Tuning an antibody Fv against a Halodesulfovibrio helix-turn-helix protein

The target is an HTH cro/C1-type domain-containing protein from Halodesulfovibrio: MATIAGRNRKPWAIREYLHGQGHTMASVAKEIGVSAVQVRKTIVGDDDSQRVLAALIELGCPRKVLSLPDSMKMKQAV

The starting binder is an antibody Fv: VH: QVQLKESGPGLVAPSQSLSITCTVSGLSLSSSSSNWVRQPPGKGLEWLGMIGLDGETTYNSTLKSRLSISKDNSKSQIFLKMNSLQTIDDARYYCVRGGKGGHRFAYWGQGTLVTVSA VL: QAVVTQESALTTSPGETVTLTCRSSTGAITFLTSANWVQEKPDHLFTGLIGAFGKRVPGVPARFSGSLIGDKAALTITGAQTEDEAIYFCALTRNLIAVFGGGTKLTVL

Predicted complex (target, then binder):
């Protein structure tokens, strides 16, 4: 079941980005200490794991394809 | 061989704008983010902002109102524009690219010195 | 408003293991935080060392490693060499915003 934010996530674009950077869902899962299933569910929009999404942001994945949940959106200058 | 070359004006009059161009050559890797960093004389590093491979920008919050970062992928060029320069903006300005594996600051240019003088 | 704090200076000897630390004034390092390490040598020669998840930039010697320990990021040099004498900066990043620490001058005697 897709989350509200996950409905607009673009899994194809995310996977293509990871491949171009030399990563797989399994390698990301290993780096951040979660299951590959959790990485896949987040990428396809069935979950909004902050750990997975933060890792994708830090790997440089374009934010427009991630469709971040409100809890992760950056506020204007503090 | 990855090379980053900053080209800037050297001297800028107070209250004028700064434009610096970073030309990237020798890079055969997939696109990665680009950052601008400056180092005032005798001081540490200050991150100015970045541009992602899709053109989305993120800026140092204290400088955001004066900064614009852009790029031209076809020319392999990254641009920094900063408005309303004052002497506190004296620094060596660096173009910095990320690398694979998530390093934001992997490859650095030699920097270009900018002095604000009357 | 974050201030990133590093030791101002450390001294080590060839062959010794030394650890440099980096912390944020606004709180503990979280899973949303990444640490990047950069080396500065004369004259303004900057090179990246360690990126997200403690990964070395290609070509960086294996004696350099990065970790997150409690509320700090750490750079460890296992078996320091004389050419490691340099200034080391950390940058803490979150949501793409980066803040550099003040730098640690490492002396190898």
């Amino acid at each position: 079941m897709a989350t509200i934010a996950g409905r607009n996530r673009k899994p194809w674009a995310i996977r293509e980005y990871l491949h171009g950077q030399g990563h797989t869902m399994a390698s990301v899962a290993k780096e951040i200490g979660v299951s590959a299933v959790q990485v896949r569910k987040t990428i396809v929009g069935d979950d909004d794991s902050q750990r997975v999404l933060a890792a994708l942001i830090e790997l440089g994945c374009p934010r427009k394809v991630l469709s971040l949940p409100d809890s992760m959106k950056m506020k204007q200058a503090v | 061989q990855v090379q980053l070359k900053e080209s800037g004006p050297g001297l800028v009059a107070p209250s004028q704008s700064l434009s610096i161009t970073c030309t990237v050559s020798g890079l055969s890797l997939s696109s990665s983010s680009s950052n601008w960093v400056r180092q005032p004389p005798g001081k540490g590093l200050e991150w100015l902002g970045m541009i992602g491979l899709d053109g989305e920008t993120t800026y140092n919050s204290t400088l955001k109102s004066r900064l614009s970062i852009s790029k031209d992928n076809s020319k392999s060029q990254i641009f920094l524009k900063m408005n309303s320069l004052q002497t506190i903006d004296d620094a060596r300005y660096y173009c910095v690219r990320g690398g694979k594996g998530g390093h934001r600051f992997a490859y650095w240019g030699q920097g270009t010195l900018v002095t604000v003088s009357a | 408003q974050a201030v990133v704090t590093q030791e101002s200076a450390l001294t080590t000897s060839p062959g010794e293991t030394v650890t440099l630390t980096c912390r944020s004034s606004t709180g503990a390092i979280t899973f949303l935080t990444s640490a990047n390490w950069v080396q500065e040598k004369p004259d303004h020669l900057f090179t990246g060392l360690i990126g997200a998840f403690g990964k070395r930039v290609p070509g960086v010697p294996a004696r350099f490693s990065g970790s997150l320990i409690g509320d700090k990021a750490a750079l460890t040099i296992t078996g320091a060499q004389t050419e490691d004498e340099a200034i080391y900066f950390c940058a803490l990043t979150r949501n793409l915003i980066a803040v550099f620490g003040g730098g640690t001058k490492l002396t190898v005697l």

The site spans the target's helical residues around Gln21, Glu31 and Gln50 to Lys64, together with adjoining loops and the C-terminal tail. Initially, the heavy chain meets Tyr17, Gln21 and Pro62 to Lys64, while the light chain covers Glu31, Ile32 and the helix from Gln50 to Leu59.

All structures and binding outcomes here are computed predictions, with no experiment behind them. Numbering runs sequentially along each chain, and binder residues are labelled heavy or light. Each trial is compared with the template, the best design up to that point.

1. Heavy T58D with light F53H scores below the starting design, which remains the template. Light Phe53, in CDR-L2, lies against the target's Glu31, Ile32, Ala55 and Leu59, while heavy Thr58 has no steady contact. The variant yields no reliable pose. A smaller, more polar histidine may suit this largely nonpolar patch poorly, but the two mutations cannot be separated.

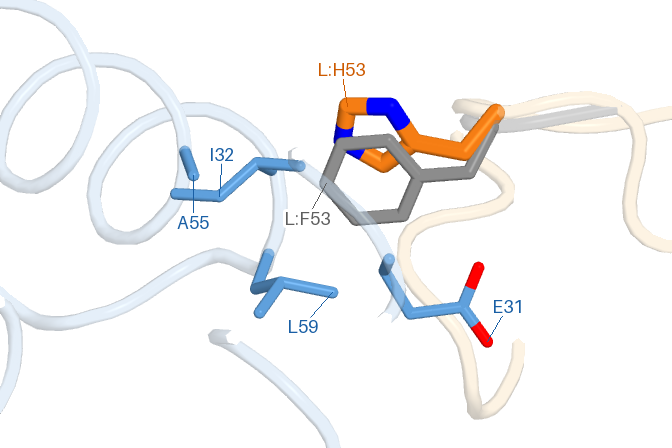
Light F53H laid onto the earlier pose beside target Glu31, Ile32, Ala55 and Leu59, with the old side chain gray, the new one orange and target residues blue. In every panel, a dashed line is a polar contact in that particular model; only those that persist from model to model count as bonds in the text.

2. Light L32Y with light T33I, both in CDR-L1, scores level with the template and is not kept. Light Leu32 grazes the target's Gln50 and Ala54, and the tyrosine only grazes Arg51. Light position 33 makes no steady contact in either form. Light Phe53 loses target Ala55 and light Lys55 loses its salt bridge to target Glu31, with no evident cost.

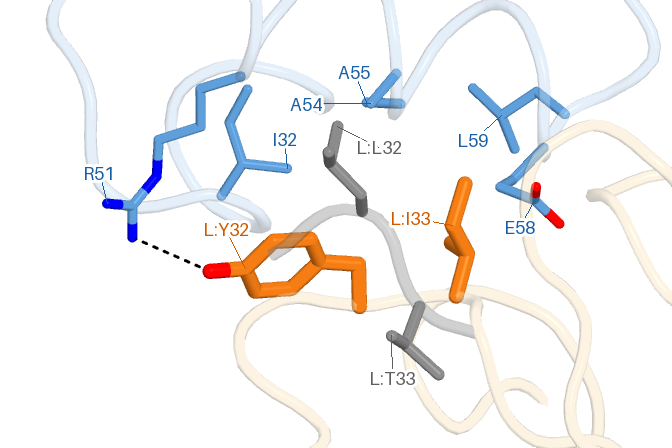
Light L32Y and T33I near target Arg51, Ala54 and Ala55, with the old binder laid onto the new pose.

3. Light I97V with light A98S scores below the template and is dropped. Neither original CDR-L3 residue touches the target steadily, and the variant cannot be placed with confidence. The contacts do not explain this result.

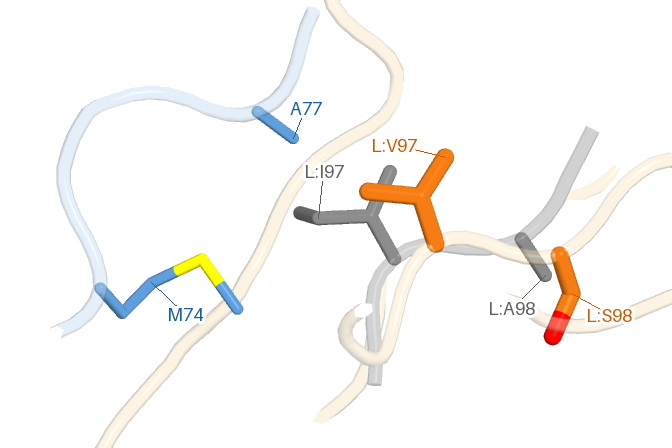
Light I97V and A98S near target Met74 and Ala77.

4. Heavy E56W with heavy T58D scores above the template and replaces it. In CDR-H2, heavy Trp56 rests on the target's Arg63 as the glutamate did, but offers a broad aromatic face suited to arginine. Heavy Asp58 brushes target Arg63 and Lys75. Heavy Asp54 gains hydrogen bonds with target Arg63 and Lys64, including their backbone, although heavy Leu53 leaves Tyr17. A better-seated loop may account for the gain, which belongs to the pair.

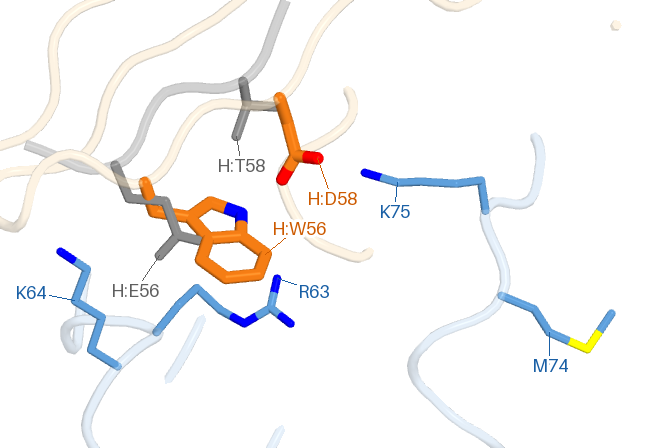
Heavy E56W and T58D with target Arg63, Lys64, Met74 and Lys75.

5. Light L92T with light I97S scores far below the template and is discarded. Light Leu92 packs against the target's terminal Val78, which light Ile97 also touches lightly. No dependable pose emerges. Smaller, polar side chains plausibly remove a nonpolar resting place for the tail.

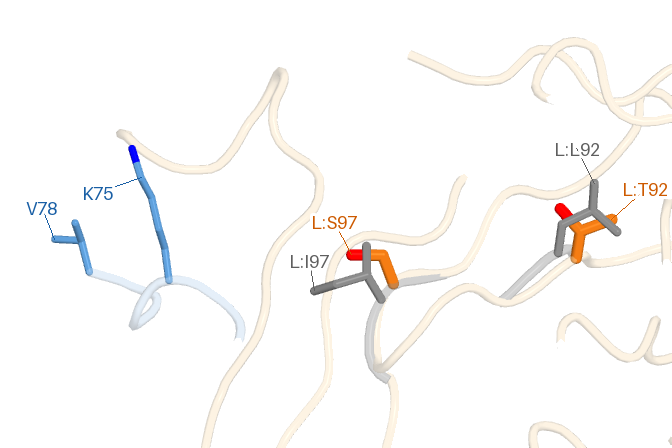
Light L92T and I97S beside target Lys75 and Val78.

6. With heavy G101K and light L32Y, the design scores far above the template, and both are carried forward. Light Leu32 only packs against the target's Gln50, whereas tyrosine adds a hydrogen bond. Heavy Lys101, in CDR-H3, keeps the backbone hydrogen bond that glycine made to target Gln21, and heavy Trp56 now reaches Lys64. The same tyrosine brought no gain in trial 2, so its value may depend on its surroundings, or the lysine may contribute much of the improvement.

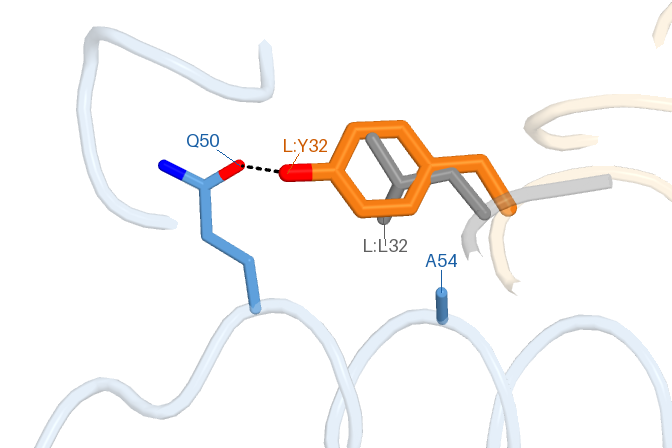
Light L32Y beside target Gln50 and Ala54.

7. Light F31A with light L92I falls far below the template. Alanine removes the CDR-L1 ring that lies against the target's Arg51, and isoleucine moves the branch point of the side chain touching Val78. Either could disturb packing, but without a trustworthy pose the cause remains open.

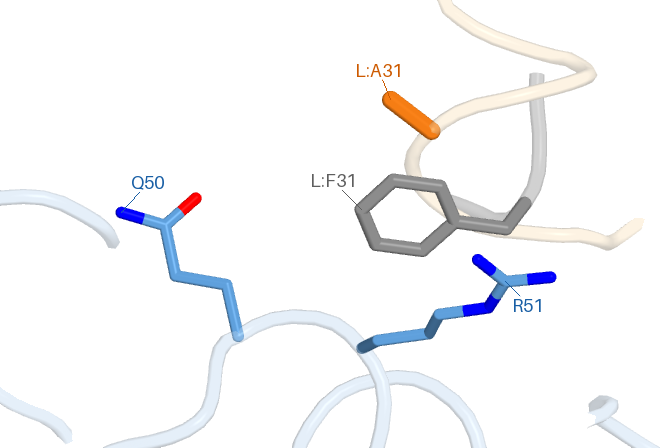
Light F31A beside target Gln50 and Arg51.

8. Light F53L with light L92Y also scores far below the template. Leucine stays nonpolar but lacks the flat ring that covers the target's Ile32, Ala55 and Leu59, and tyrosine may crowd Val78. The pose is again uncertain. Every replacement of light Leu92 so far has fared badly, though always alongside another mutation.

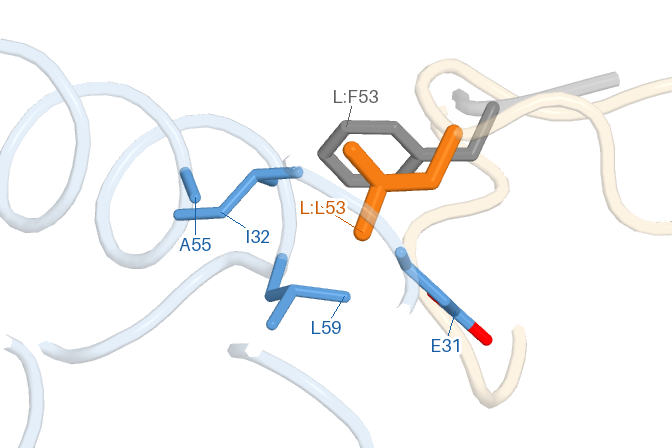
Light F53L with target Glu31, Ile32, Ala55 and Leu59.

9. Heavy W56D with light K55R scores far below the template. Aspartate could complement the target's Arg63 and Lys64, but it gives up the tryptophan's packing on both. Arginine preserves the charge with which light Lys55 pairs with target Glu31. No convincing pose results, so suitable charges alone appear insufficient.

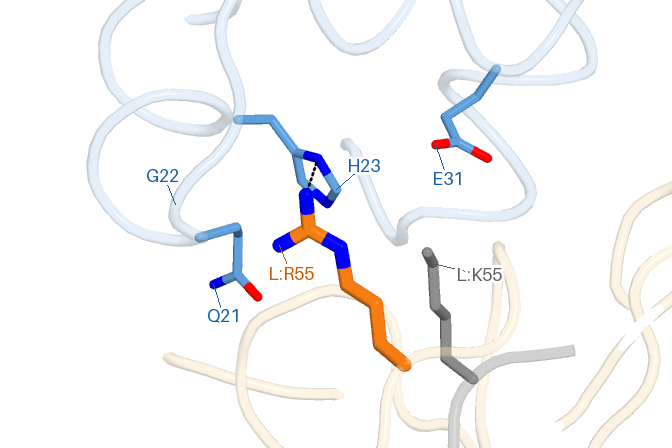
Light K55R near target Gln21, Gly22, His23 and Glu31.

10. Combining light K55R with light R94Y gives a design that scores far below the template. The salt bridge to the target's Glu31 survives. Light Arg94, however, hydrogen-bonds to target Gln76 and packs against Gln76 and Val78, whereas tyrosine rests on Met74 instead. Light Ser24, Thr26 and Leu92 all lose hold of Val78. Release of the tail is the likelier explanation, although K55R is not cleared.

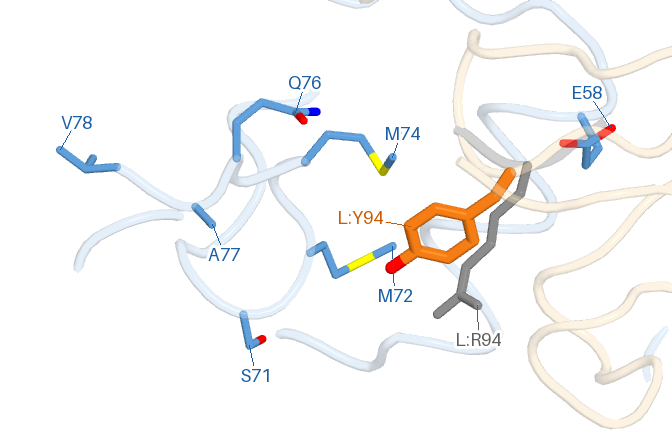
Light K55R's partner mutation, light R94Y, near target Met74, Gln76 and Val78.

11. Heavy W56D with light L96N scores about even with the template, which stays. Heavy Asp56 and Asp58 form salt bridges with the target's Arg63, and heavy Lys101 settles against Gln21 and Gly22, but heavy Asp54 loses its hydrogen bonds. In CDR-L3, light Leu96 packs against target Ile57 and Arg63, while asparagine only skims these and Glu58. Gains and losses seem to cancel.

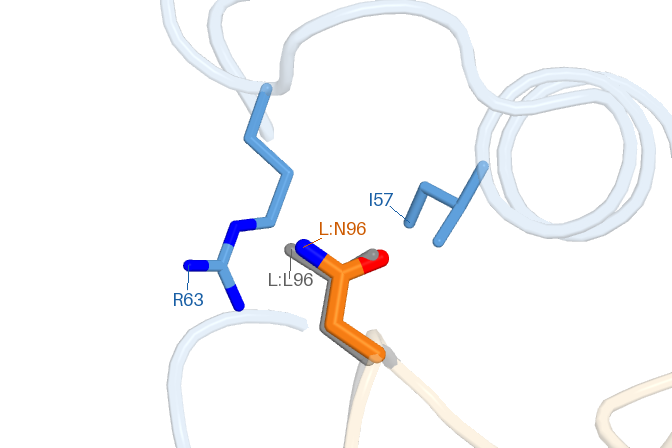
Light L96N beside target Ile57 and Arg63.

12. Heavy W56D with light A98S scores far below the template and has no reliable pose. Light Ala98 makes no steady target contact, so suspicion falls on the tryptophan's lost packing against target Arg63 and Lys64. Yet A98S also featured in the decline of trial 3, and an indirect effect on CDR-L3 is possible.

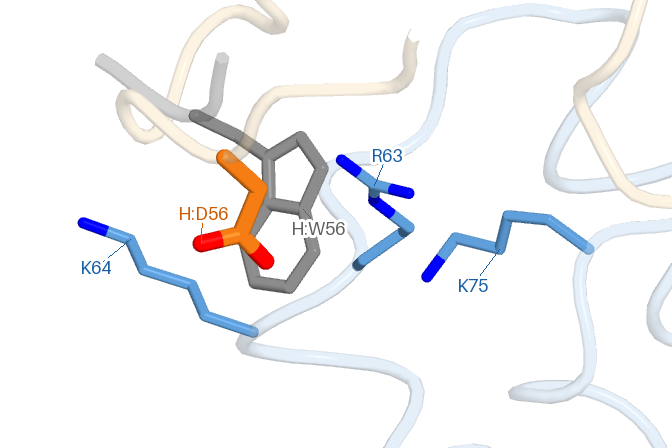
Heavy W56D with target Arg63, Lys64 and Lys75.

13. Heavy W56D with the reversion light Y32L lands far below the template. Leucine still touches the target's Gln50 but cannot make the tyrosine's hydrogen bond. Heavy Asp56 hardly reaches target Arg63, heavy Leu53 leaves Pro62, and heavy Asp54 loses hydrogen bonds. A salt bridge from heavy Asp58 to Arg63 and packing of light Ile97 on Lys75 evidently do not compensate.

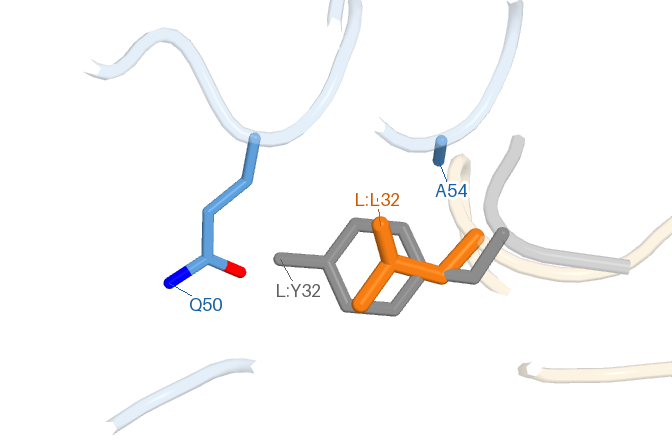
Light Y32L beside target Gln50 and Ala54.

14. Heavy G98A with light L96N scores above the template and succeeds it. Heavy position 98, in CDR-H3, has no steady target contact before or after, though alanine may stiffen the loop. Light Asn96 again trades packing on the target's Ile57 and Arg63 for glancing contact. Its neighbour, light Asn95, gains a hydrogen bond to Arg63, and heavy Lys101 packs against Gln21, while heavy Trp56 leaves Lys64. The benefit appears indirect and cannot be assigned to either mutation.

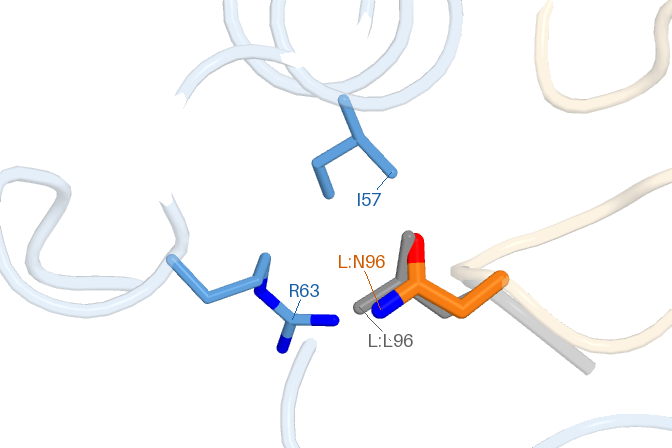
Light L96N with target Ile57 and Arg63.

15. Heavy S32N with light F53H scores far below the template, and the binder takes a different pose. Heavy position 32, in CDR-H1, has no steady contact in either form. Light His53 abandons the target's Glu31, Ile32, Ala55 and Leu59 to lie against Gly22 and hydrogen-bond to its backbone. This suggests that the phenylalanine helps fix the binder's orientation.

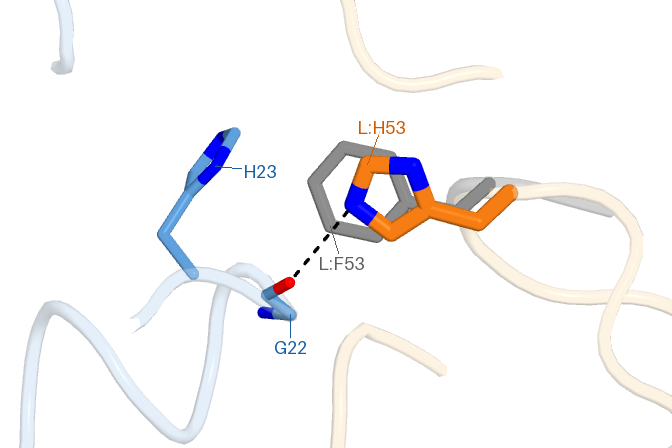
Light F53H near target Gly22 and His23, with the old binder laid onto the new pose.

16. Heavy S32N with light V57I scores much like the template and is not adopted. Heavy Asn32 gains a hydrogen bond to the target's Gln21, while light position 57 stays out of contact. Heavy Asp58 loses a salt bridge to target Lys75, and light Asn95 a backbone hydrogen bond to Glu58. Since S32N is tolerated here, F53H is the likelier cause of the preceding decline.

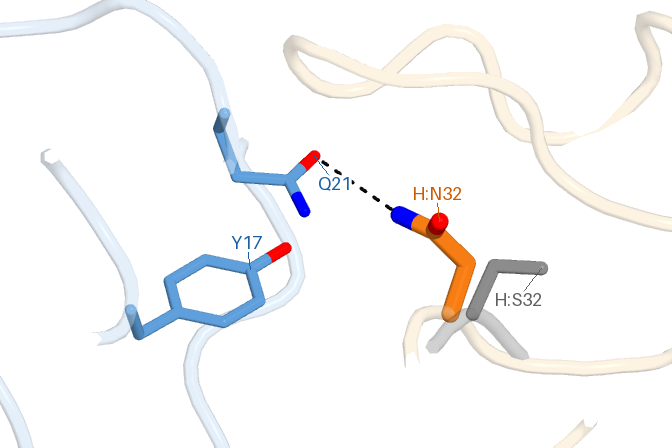
Heavy S32N beside target Tyr17 and Gln21.

17. Light F53H with light I97V scores far below the template. The pose changes, and light His53 again leaves the nonpolar patch for the target's Gly22. The shorter light Val97 also loses the isoleucine's contact with target Lys75. The same shift with a different partner mutation strengthens the case against histidine.

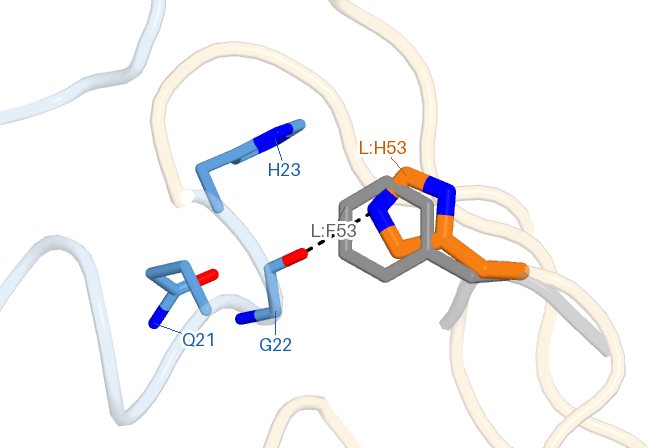
Light F53H near target Gln21, Gly22 and His23, with the old binder laid onto the new pose.

The best design is the template from trial 14, carrying heavy E56W, T58D, G98A and G101K with light L32Y and L96N. It scores far above the starting design, and its interface is predicted with confidence.

Its sequence is: VH: QVQLKESGPGLVAPSQSLSITCTVSGLSLSSSSSNWVRQPPGKGLEWLGMIGLDGWTDYNSTLKSRLSISKDNSKSQIFLKMNSLQTIDDARYYCVRAGKKGHRFAYWGQGTLVTVSA VL: QAVVTQESALTTSPGETVTLTCRSSTGAITFYTSANWVQEKPDHLFTGLIGAFGKRVPGVPARFSGSLIGDKAALTITGAQTEDEAIYFCALTRNNIAVFGGGTKLTVL

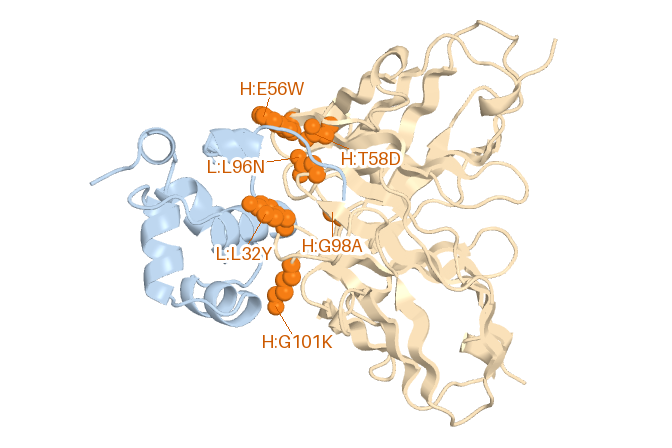
The final complex, with the target pale blue, the binder pale orange and side chains that differ from the start as orange spheres.

For this target, the predictions favor aromatic packing supported by well-placed polar contacts. They favor phenylalanine at light 53 over the target's Ile32, Ala55 and Leu59, phenylalanine at light 31 against Arg51, and tyrosine at light 32 bonding to Gln50. The target's basic Arg63, Lys64 and Lys75 suit heavy Trp56 flanked by Asp54 and Asp58. Among its acidic residues, Glu31 pairs with light Lys55, and Glu58 takes hydrogen bonds from light Ser34, Thr93 and Asn95. Heavy Lys101 holds target Gln21, while light Leu92 and Arg94, helped by Ser24 and Thr26, secure the tail at Val78.

The predictions disfavor histidine or leucine at light 53, changes to the CDR-L3 residues holding the tail and, in most combinations, aspartate at heavy 56. Because every trial pairs mutations, these preferences are inferences, and the strongest is to keep light Phe53.